Scientist: The target is a head-tail connector protein from Bacillaceae: MLELAKEYLRVDGNDEDLIIRSLIDTAKQYIKSATNVDYKEDNHAYKMVVLLLTTRWYENRNLVGKNDDLDYTISSMLLQIELDGDSREVN

The starting nanobody, numbered sequentially along its chain, is: QVQLQESGGGLVQAGGSLRLSCAVSGITFPILLVYWYRQAPGKQRELVAIINGGGTTYYADSAKGRFTISRDNTKNTVYLQMDNLKPEDTAVYYCNALIGFGYYWGQGTQVTVSS

Structure prediction before any mutation:
Amino acid sequence: MLELAKEYLRVDGNDEDLIIRSLIDTAKQYIKSATNVDYKEDNHAYKMVVLLLTTRWYENRNLVGKNDDLDYTISSMLLQIELDGDSREVN
Amino acid sequence: QVQLQESGGGLVQAGGSLRLSCAVSGITFPILLVYWYRQAPGKQRELVAIINGGGTTYYADSAKGRFTISRDNTKNTVYLQMDNLKPEDTAVYYCNALIGFGYYWGQGTQVTVSS
Repeated sequence: MLELAKEYLRVDGNDEDLIIRSLIDTAKQYIKSATNVDYKEDNHAYKMVVLLLTTRWYENRNLVGKNDDLDYTISSMLLQIELDGDSREVN
Repeated sequence: QVQLQESGGGLVQAGGSLRLSCAVSGITFPILLVYWYRQAPGKQRELVAIINGGGTTYYADSAKGRFTISRDNTKNTVYLQMDNLKPEDTAVYYCNALIGFGYYWGQGTQVTVSS
């Protein structure tokens, strides 16, 4: 996950590893809180939302005045994760 | 309105200890991450430590073994315990928090370590 996130962010070297790792872990906690679905490596939608949250939070960490909006795309993907999680558990 | 207030800075002799506090108020969303940064005169701001909402901690190399970040969820307060302080630790220390989708900064607290 860390190396994949660094590729998406176009970050070279290890100087940002602490920040990026902390954001990945936070994204997993955020999705778990929003959907009640645990992270699994084979859940590609979940991985995509982890990467989208990580990249958005990383890119915005020093911005002024544009920090507070929830992306409609992220909200829709969170709903899909929740619905898929419910369907998987019932079956 | 979200506000971050640092406190606990001051003057201390080398080898001494300080505990910084970052009190967070005015929030309607959970605190997702808190960073401690520092900036010495004439230097770039640098990361010191991170704590997430679940209590997981991360430390820069300069802080490992000497500094401990912690949080008290009942007070919405994050602490930085700084032990075995050195003159090189002299800086303004800032807390920065990710709350919801926004980042918020405190005004900073001065730490001065005399030899």

Colleague: All structures and outcomes here are computed predictions, not measurements, and real binding may differ.

Scientist: The binder's Asn52 grazes target Asp25, Thr26 and Gln29, while its Leu98 rests against target Trp57. Should I expect Asn52Leu + Leu98Pro to leave binding intact, or change it?

Colleague: Change it, for the worse, the predictions say. No reliable pose emerges. Proline may distort the CDR3 loop, but either mutation could be responsible.

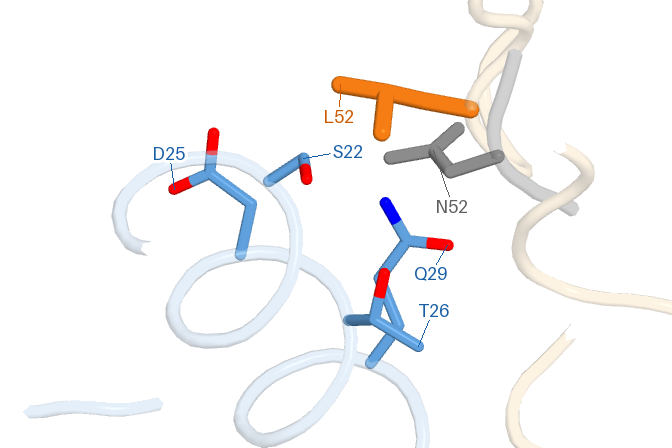
Asn52Leu, with the old side chain gray, the new one orange, and target Ser22, Asp25, Thr26 and Gln29 blue. Only one of the repeated predictions is pictured each time, with dashes for its possible hydrogen bonds; the text counts only contacts that most of the models share.

Scientist: Leu33 in CDR1 lies against target Ser22, Leu23 and Thr26. How does Leu33Trp fare against the incumbent, still our starting design?

Colleague: It is predicted to fare far worse, with no dependable placement on the target. Tryptophan is probably too bulky to sit against this helix.

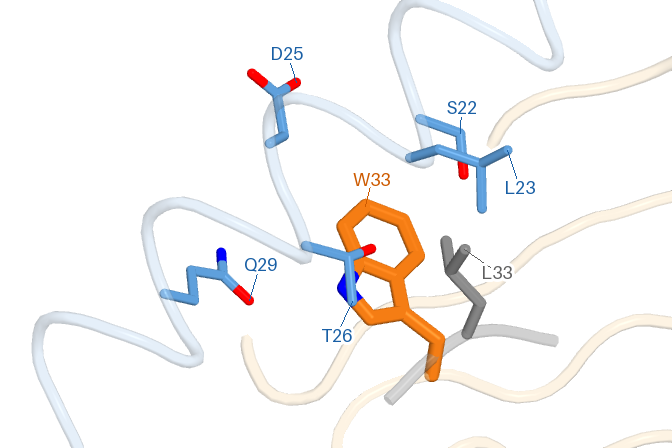
Leu33Trp with target Ser22, Leu23 and Thr26.

Scientist: Neither Phe29 in CDR1 nor Thr57 in CDR2 touches the target consistently. Does Phe29Leu + Thr57Pro push affinity up or down?

Colleague: Neither direction, as modelled. The replacements make no steady contact either, which probably explains it. The incumbent stays.

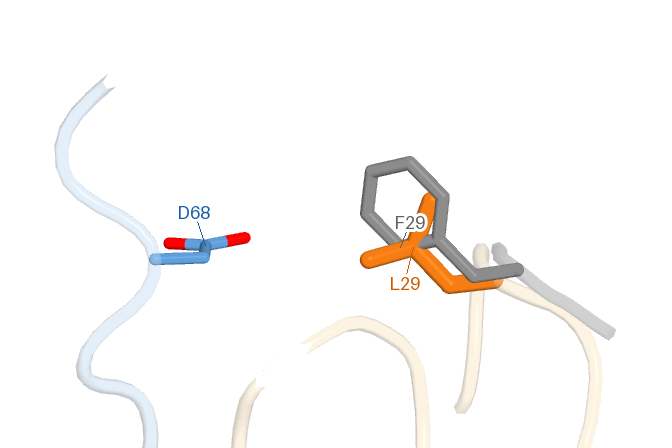
Phe29Leu with target Asp68.

Scientist: Gly102 in CDR3 just brushes target Asn67. In what direction, if any, would Gly102Ser move binding?

Colleague: Upward, by prediction, so we carry it forward. Serine hydrogen-bonds to the backbone of target Asn67. The backbones of binder Gly100 and Phe101 gain hydrogen bonds to target Trp57 and Asn60 respectively, though Phe101 stops packing against target Tyr30. A small polar side chain may anchor CDR3 to this target loop.

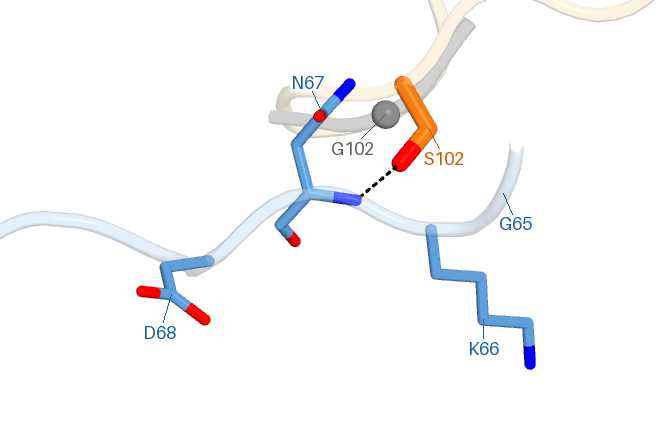
Gly102Ser with target Gly65, Lys66, Asn67 and Asp68.

Scientist: Ile50 in CDR2 nestles against target Leu18, Ile19 and Ser22. Does Ile50Leu leave affinity intact?

Colleague: No, predicted affinity drops sharply, and the pose becomes uncertain. Both residues are hydrophobic and equal in size, so the fit may depend on isoleucine branching closer to the backbone.

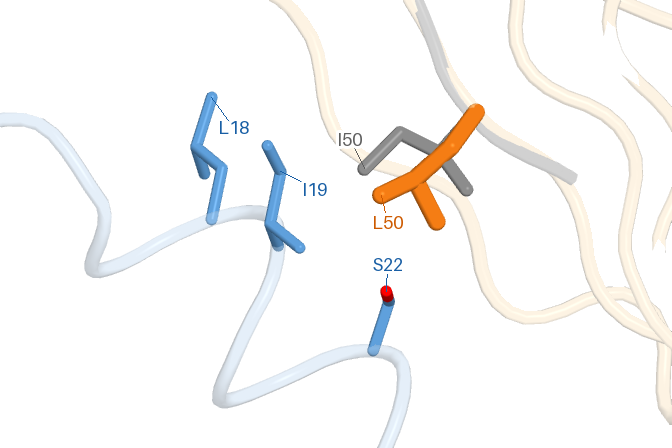
Ile50Leu laid onto the earlier design's pose, with target Leu18, Ile19 and Ser22.

Scientist: Binder Leu98 contacts target Trp57. Binder Phe101 presses against target Leu53, Arg56, Trp57 and Leu70, besides its backbone bond to Asn60. How would you characterise Leu98Glu + Phe101Val?

Colleague: Severely impaired binding is expected, with no trustworthy pose. Adding charge and removing an aromatic ring could each spoil this largely hydrophobic patch, but their effects can't be separated.

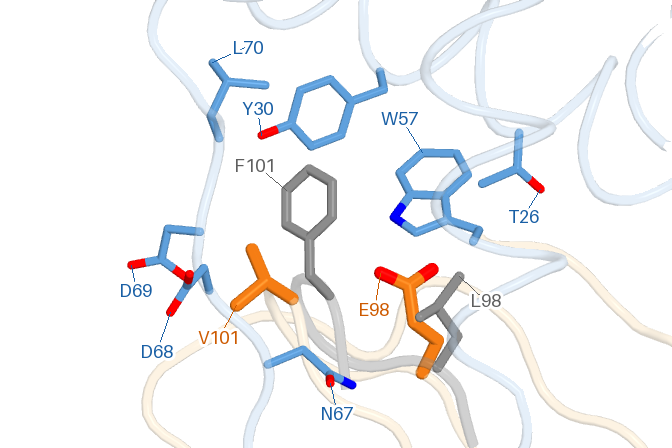
Leu98Glu + Phe101Val laid onto the earlier design's pose, with target Tyr30, Trp57 and Leu70.

Scientist: The backbone of Gly54 in CDR2 hydrogen-bonds to target Gln29. Should I expect Gly54Asp to preserve binding or change it?

Colleague: Leave it essentially intact, as computed. Aspartate touches and hydrogen-bonds to the same glutamine, perhaps trading one interaction for a comparable one. Glycine stays.

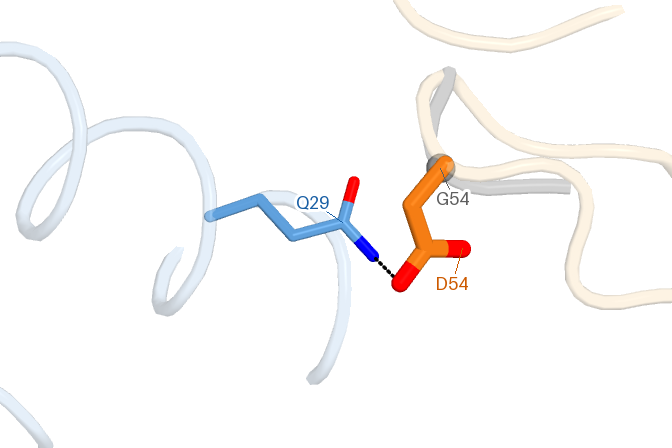
Gly54Asp with target Gln29.

Scientist: Its neighbour Gly53 scarcely reaches target Gln29. How does the Gly53Arg candidate compare with the incumbent?

Colleague: It fares about equally in the predictions and isn't kept. Arginine only skims target Gln29 and Ser33, so it probably remains mostly in solvent.

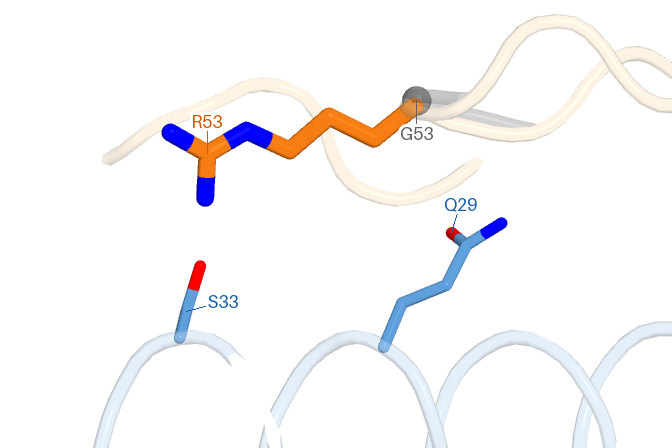
Gly53Arg with target Gln29 and Ser33.

Scientist: Binder Phe101 still sits among target Leu53, Arg56, Trp57 and Leu70, while binder Tyr104 grazes target Lys66. Would you say Phe101Ile + Tyr104Thr pushes affinity up or down?

Colleague: Down, by a large predicted margin. Ile101 merely brushes target Tyr30, Trp57 and Asp68, and Thr104 has no lasting contact. Binder Gly54 and Gly100 also lose their backbone hydrogen bonds to the target. I suspect the missing phenylalanine ring, though this candidate doesn't isolate it.

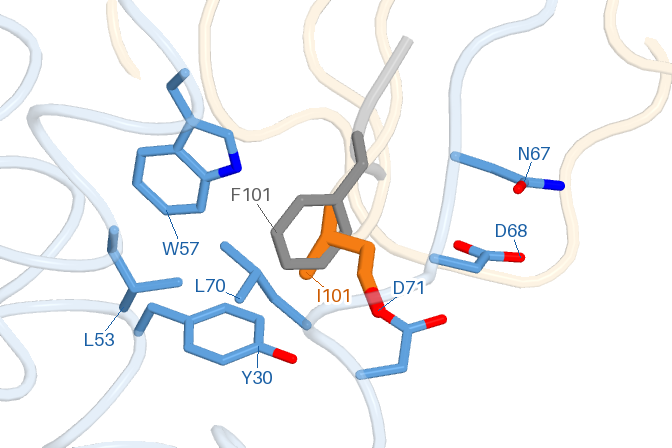
Phe101Ile with target Tyr30, Leu53, Trp57, Asp68 and Leu70.

Scientist: Tyr58 in CDR2 leans on target Arg21 and Ser22 and hydrogen-bonds to Asp25. Which way, if any, would Tyr58Ile move binding?

Colleague: Downward, as modelled. Isoleucine contacts target Leu18 and Ser22, and binder Tyr35 gains a hydrogen bond to that serine. This apparently doesn't replace tyrosine's reach to target Arg21 and Asp25.

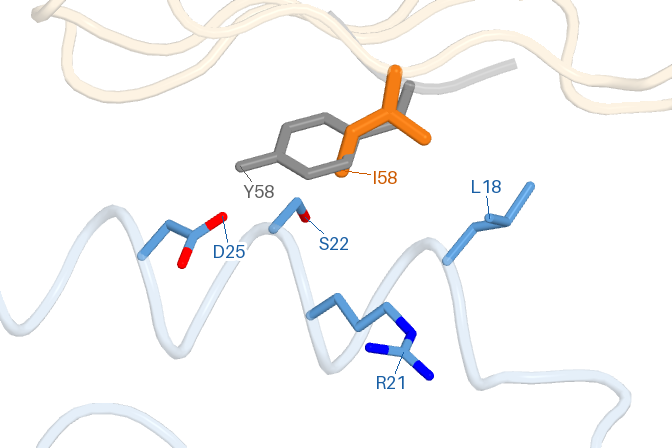
Tyr58Ile with target Leu18, Arg21, Ser22 and Asp25.

Scientist: Gly100 in CDR3 hydrogen-bonds through its backbone to target Trp57. Is affinity intact after Gly100Val?

Colleague: No, computed affinity drops. That bond survives, but neighbouring Phe101 loses its packing against target Arg56 and its backbone bond to target Asn60. Glycine may allow a loop shape that branched valine resists.

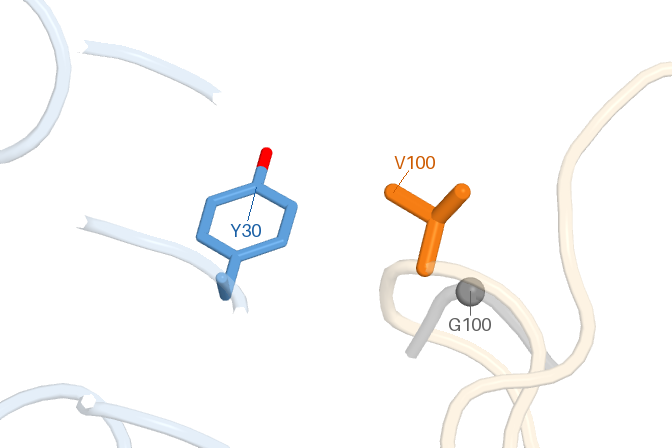
Gly100Val with target Tyr30.

Scientist: Binder Leu33 lies against target Ser22, Leu23 and Thr26. Characterise the binding outcome of Leu33Asn.

Colleague: Improved binding is predicted, so it joins Gly102Ser in the incumbent. Asparagine hydrogen-bonds to target Ser22 and Thr26, while binder Leu32 shifts its packing from target Tyr30 to Thr26. Those hydroxyl-bearing target residues probably prefer a polar partner, which asparagine supplies at roughly leucine's size.

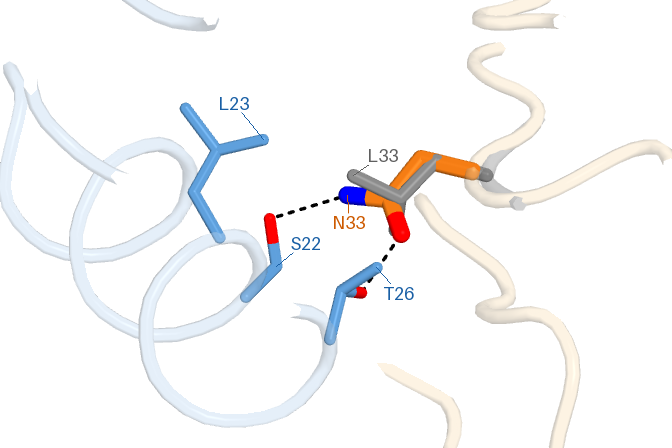
Leu33Asn with target Ser22, Leu23 and Thr26.

Scientist: With that Asn33 bonded to target Ser22 and Thr26, should I expect Asn33Glu to change binding?

Colleague: Expect it to stay about the same. Glutamate keeps those hydrogen bonds and packs against target Ser22 and Leu23. Binder Tyr58 gains packing with target Leu18, while binder Phe101 loses it with target Asp69. Hydrogen bonding seems to matter more here than charge. Asparagine stays.

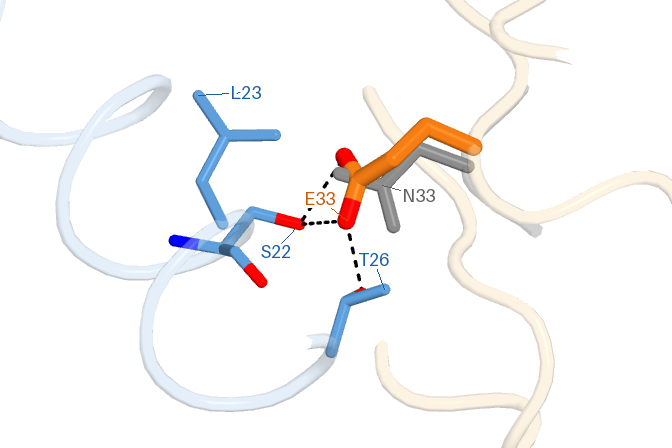
Asn33Glu with target Ser22, Leu23 and Thr26.

Scientist: Tyr59 in CDR2 has only glancing contact with target Leu18. How does Tyr59Phe fare?

Colleague: About equally, by prediction, so tyrosine remains. Phenylalanine's contact is just as faint, although binder Ser102 now rests against target Lys66. The tyrosine hydroxyl appears to contribute little.

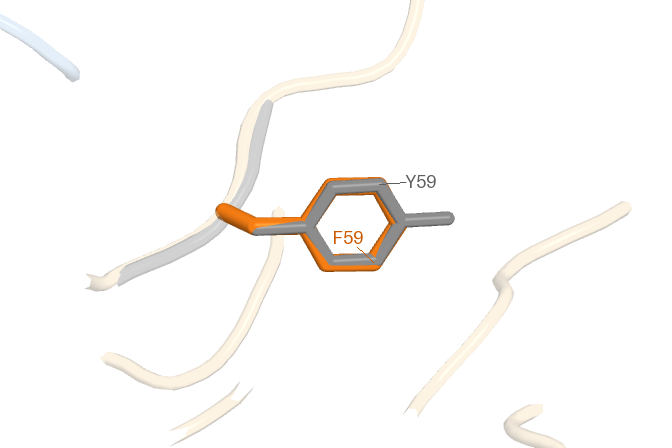
Tyr59Phe, with no target residue close enough to be drawn.

Scientist: Binder Asn52 still only skims target Asp25, Thr26 and Gln29. In your opinion, does Asn52Val push affinity up or down?

Colleague: Neither, it seems from the predictions. Valine settles against target Ser22 and binder Tyr58 against target Leu18, while binder Phe101 loses its packing with target Asp69. The extra packing apparently adds little, and the incumbent stands.

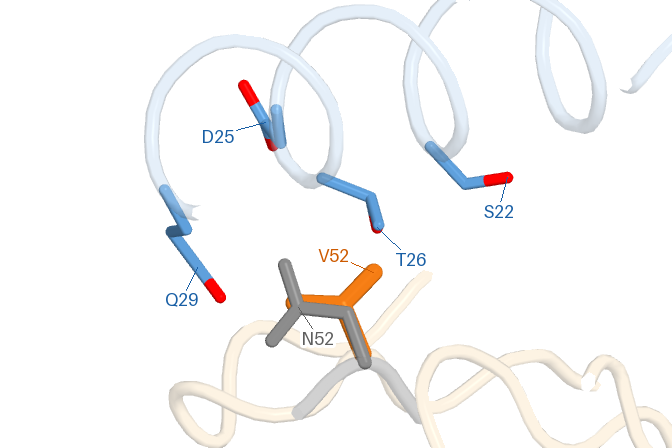
Asn52Val with target Ser22, Asp25, Thr26 and Gln29.

Scientist: Binder Phe29 now brushes target Asp69, and binder Asn52 has those same faint contacts. In what direction, if any, would Phe29Glu + Asn52Thr move binding?

Colleague: Upward, as computed, and both mutations are kept. Thr52 rests against target Ser22 and hydrogen-bonds to target Gln29, and binder Tyr58 gains packing with target Leu18. Threonine resembles valine in shape but offers a hydroxyl, which might explain the gain. However, neither mutation is tested alone. Binder Glu29 lies near target Asp68, a pairing of like charges that doesn't explain an improvement.

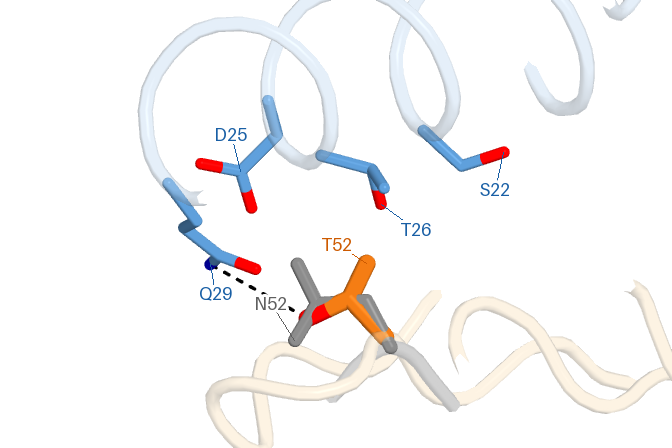
Asn52Thr with target Ser22, Asp25, Thr26 and Gln29.

Scientist: Binder Gly54 retains its backbone hydrogen bond to target Gln29. Does Gly54Thr leave affinity intact?

Colleague: Yes, predicted affinity is about the same. Threonine packs against that glutamine instead of bonding to it, plausibly an even exchange. It isn't adopted.

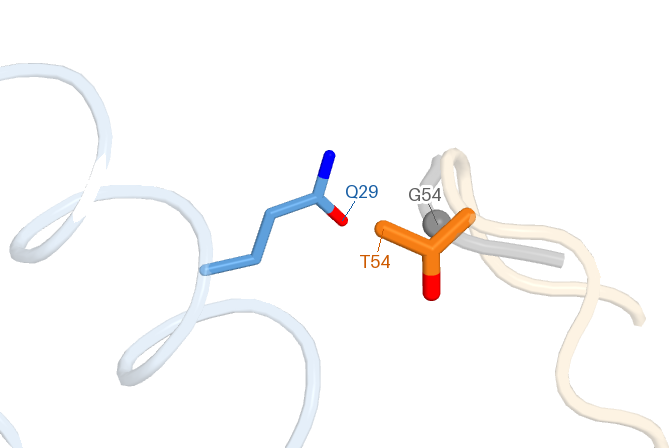
Gly54Thr with target Gln29.

Scientist: Which design is best overall?

Colleague: The one carrying Phe29Glu + Leu33Asn + Asn52Thr + Gly102Ser, which is predicted to bind far better than the starting nanobody, with a confidently modelled interface: QVQLQESGGGLVQAGGSLRLSCAVSGITEPILNVYWYRQAPGKQRELVAIITGGGTTYYADSAKGRFTISRDNTKNTVYLQMDNLKPEDTAVYYCNALIGFSYYWGQGTQVTVSS

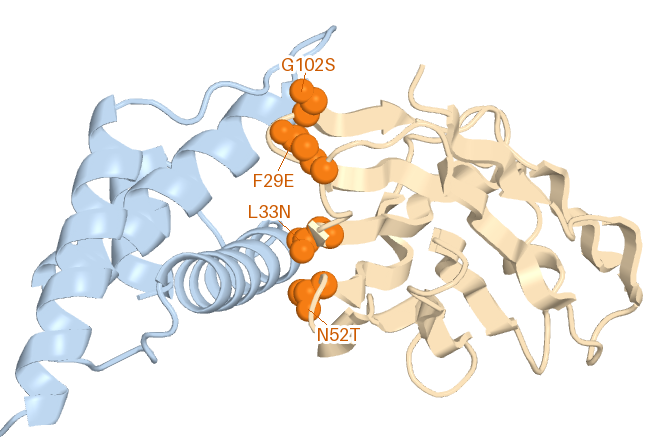
The whole final complex, with the target pale blue, the binder pale orange, and side chains that differ from the start as orange spheres.

Scientist: What does this target want from a binder?

Colleague: The predictions favor two largely hydrophobic patches supported by hydrogen bonds. Around target Trp57, the binder places aliphatic Leu32 and Leu98 and aromatic Phe101 and Tyr103. Over target Leu18 and Ile19, it places Tyr35, Leu47, Ile50 and Tyr58. Binder positions 32, 35, 47 and 103 are never varied, so their case rests on contacts alone.

They also favor a hydrogen-bonding side chain at binder position 33, asparagine or glutamate, facing target Ser22 and Thr26. In CDR3 they prefer flexible glycine at 100, and serine at 102 to reach the backbone of target Asn67. Binder Thr52 suits target Gln29, though its benefit is seen only alongside binder Glu29.

They disfavor great bulk at binder position 33, leucine at 50, isoleucine at 58 and valine at 100. Every candidate replacing Leu98 or Phe101 also fares worse, although always with a second mutation. The substitutions tried at binder positions 53, 54, 57 and 59 make little predicted difference.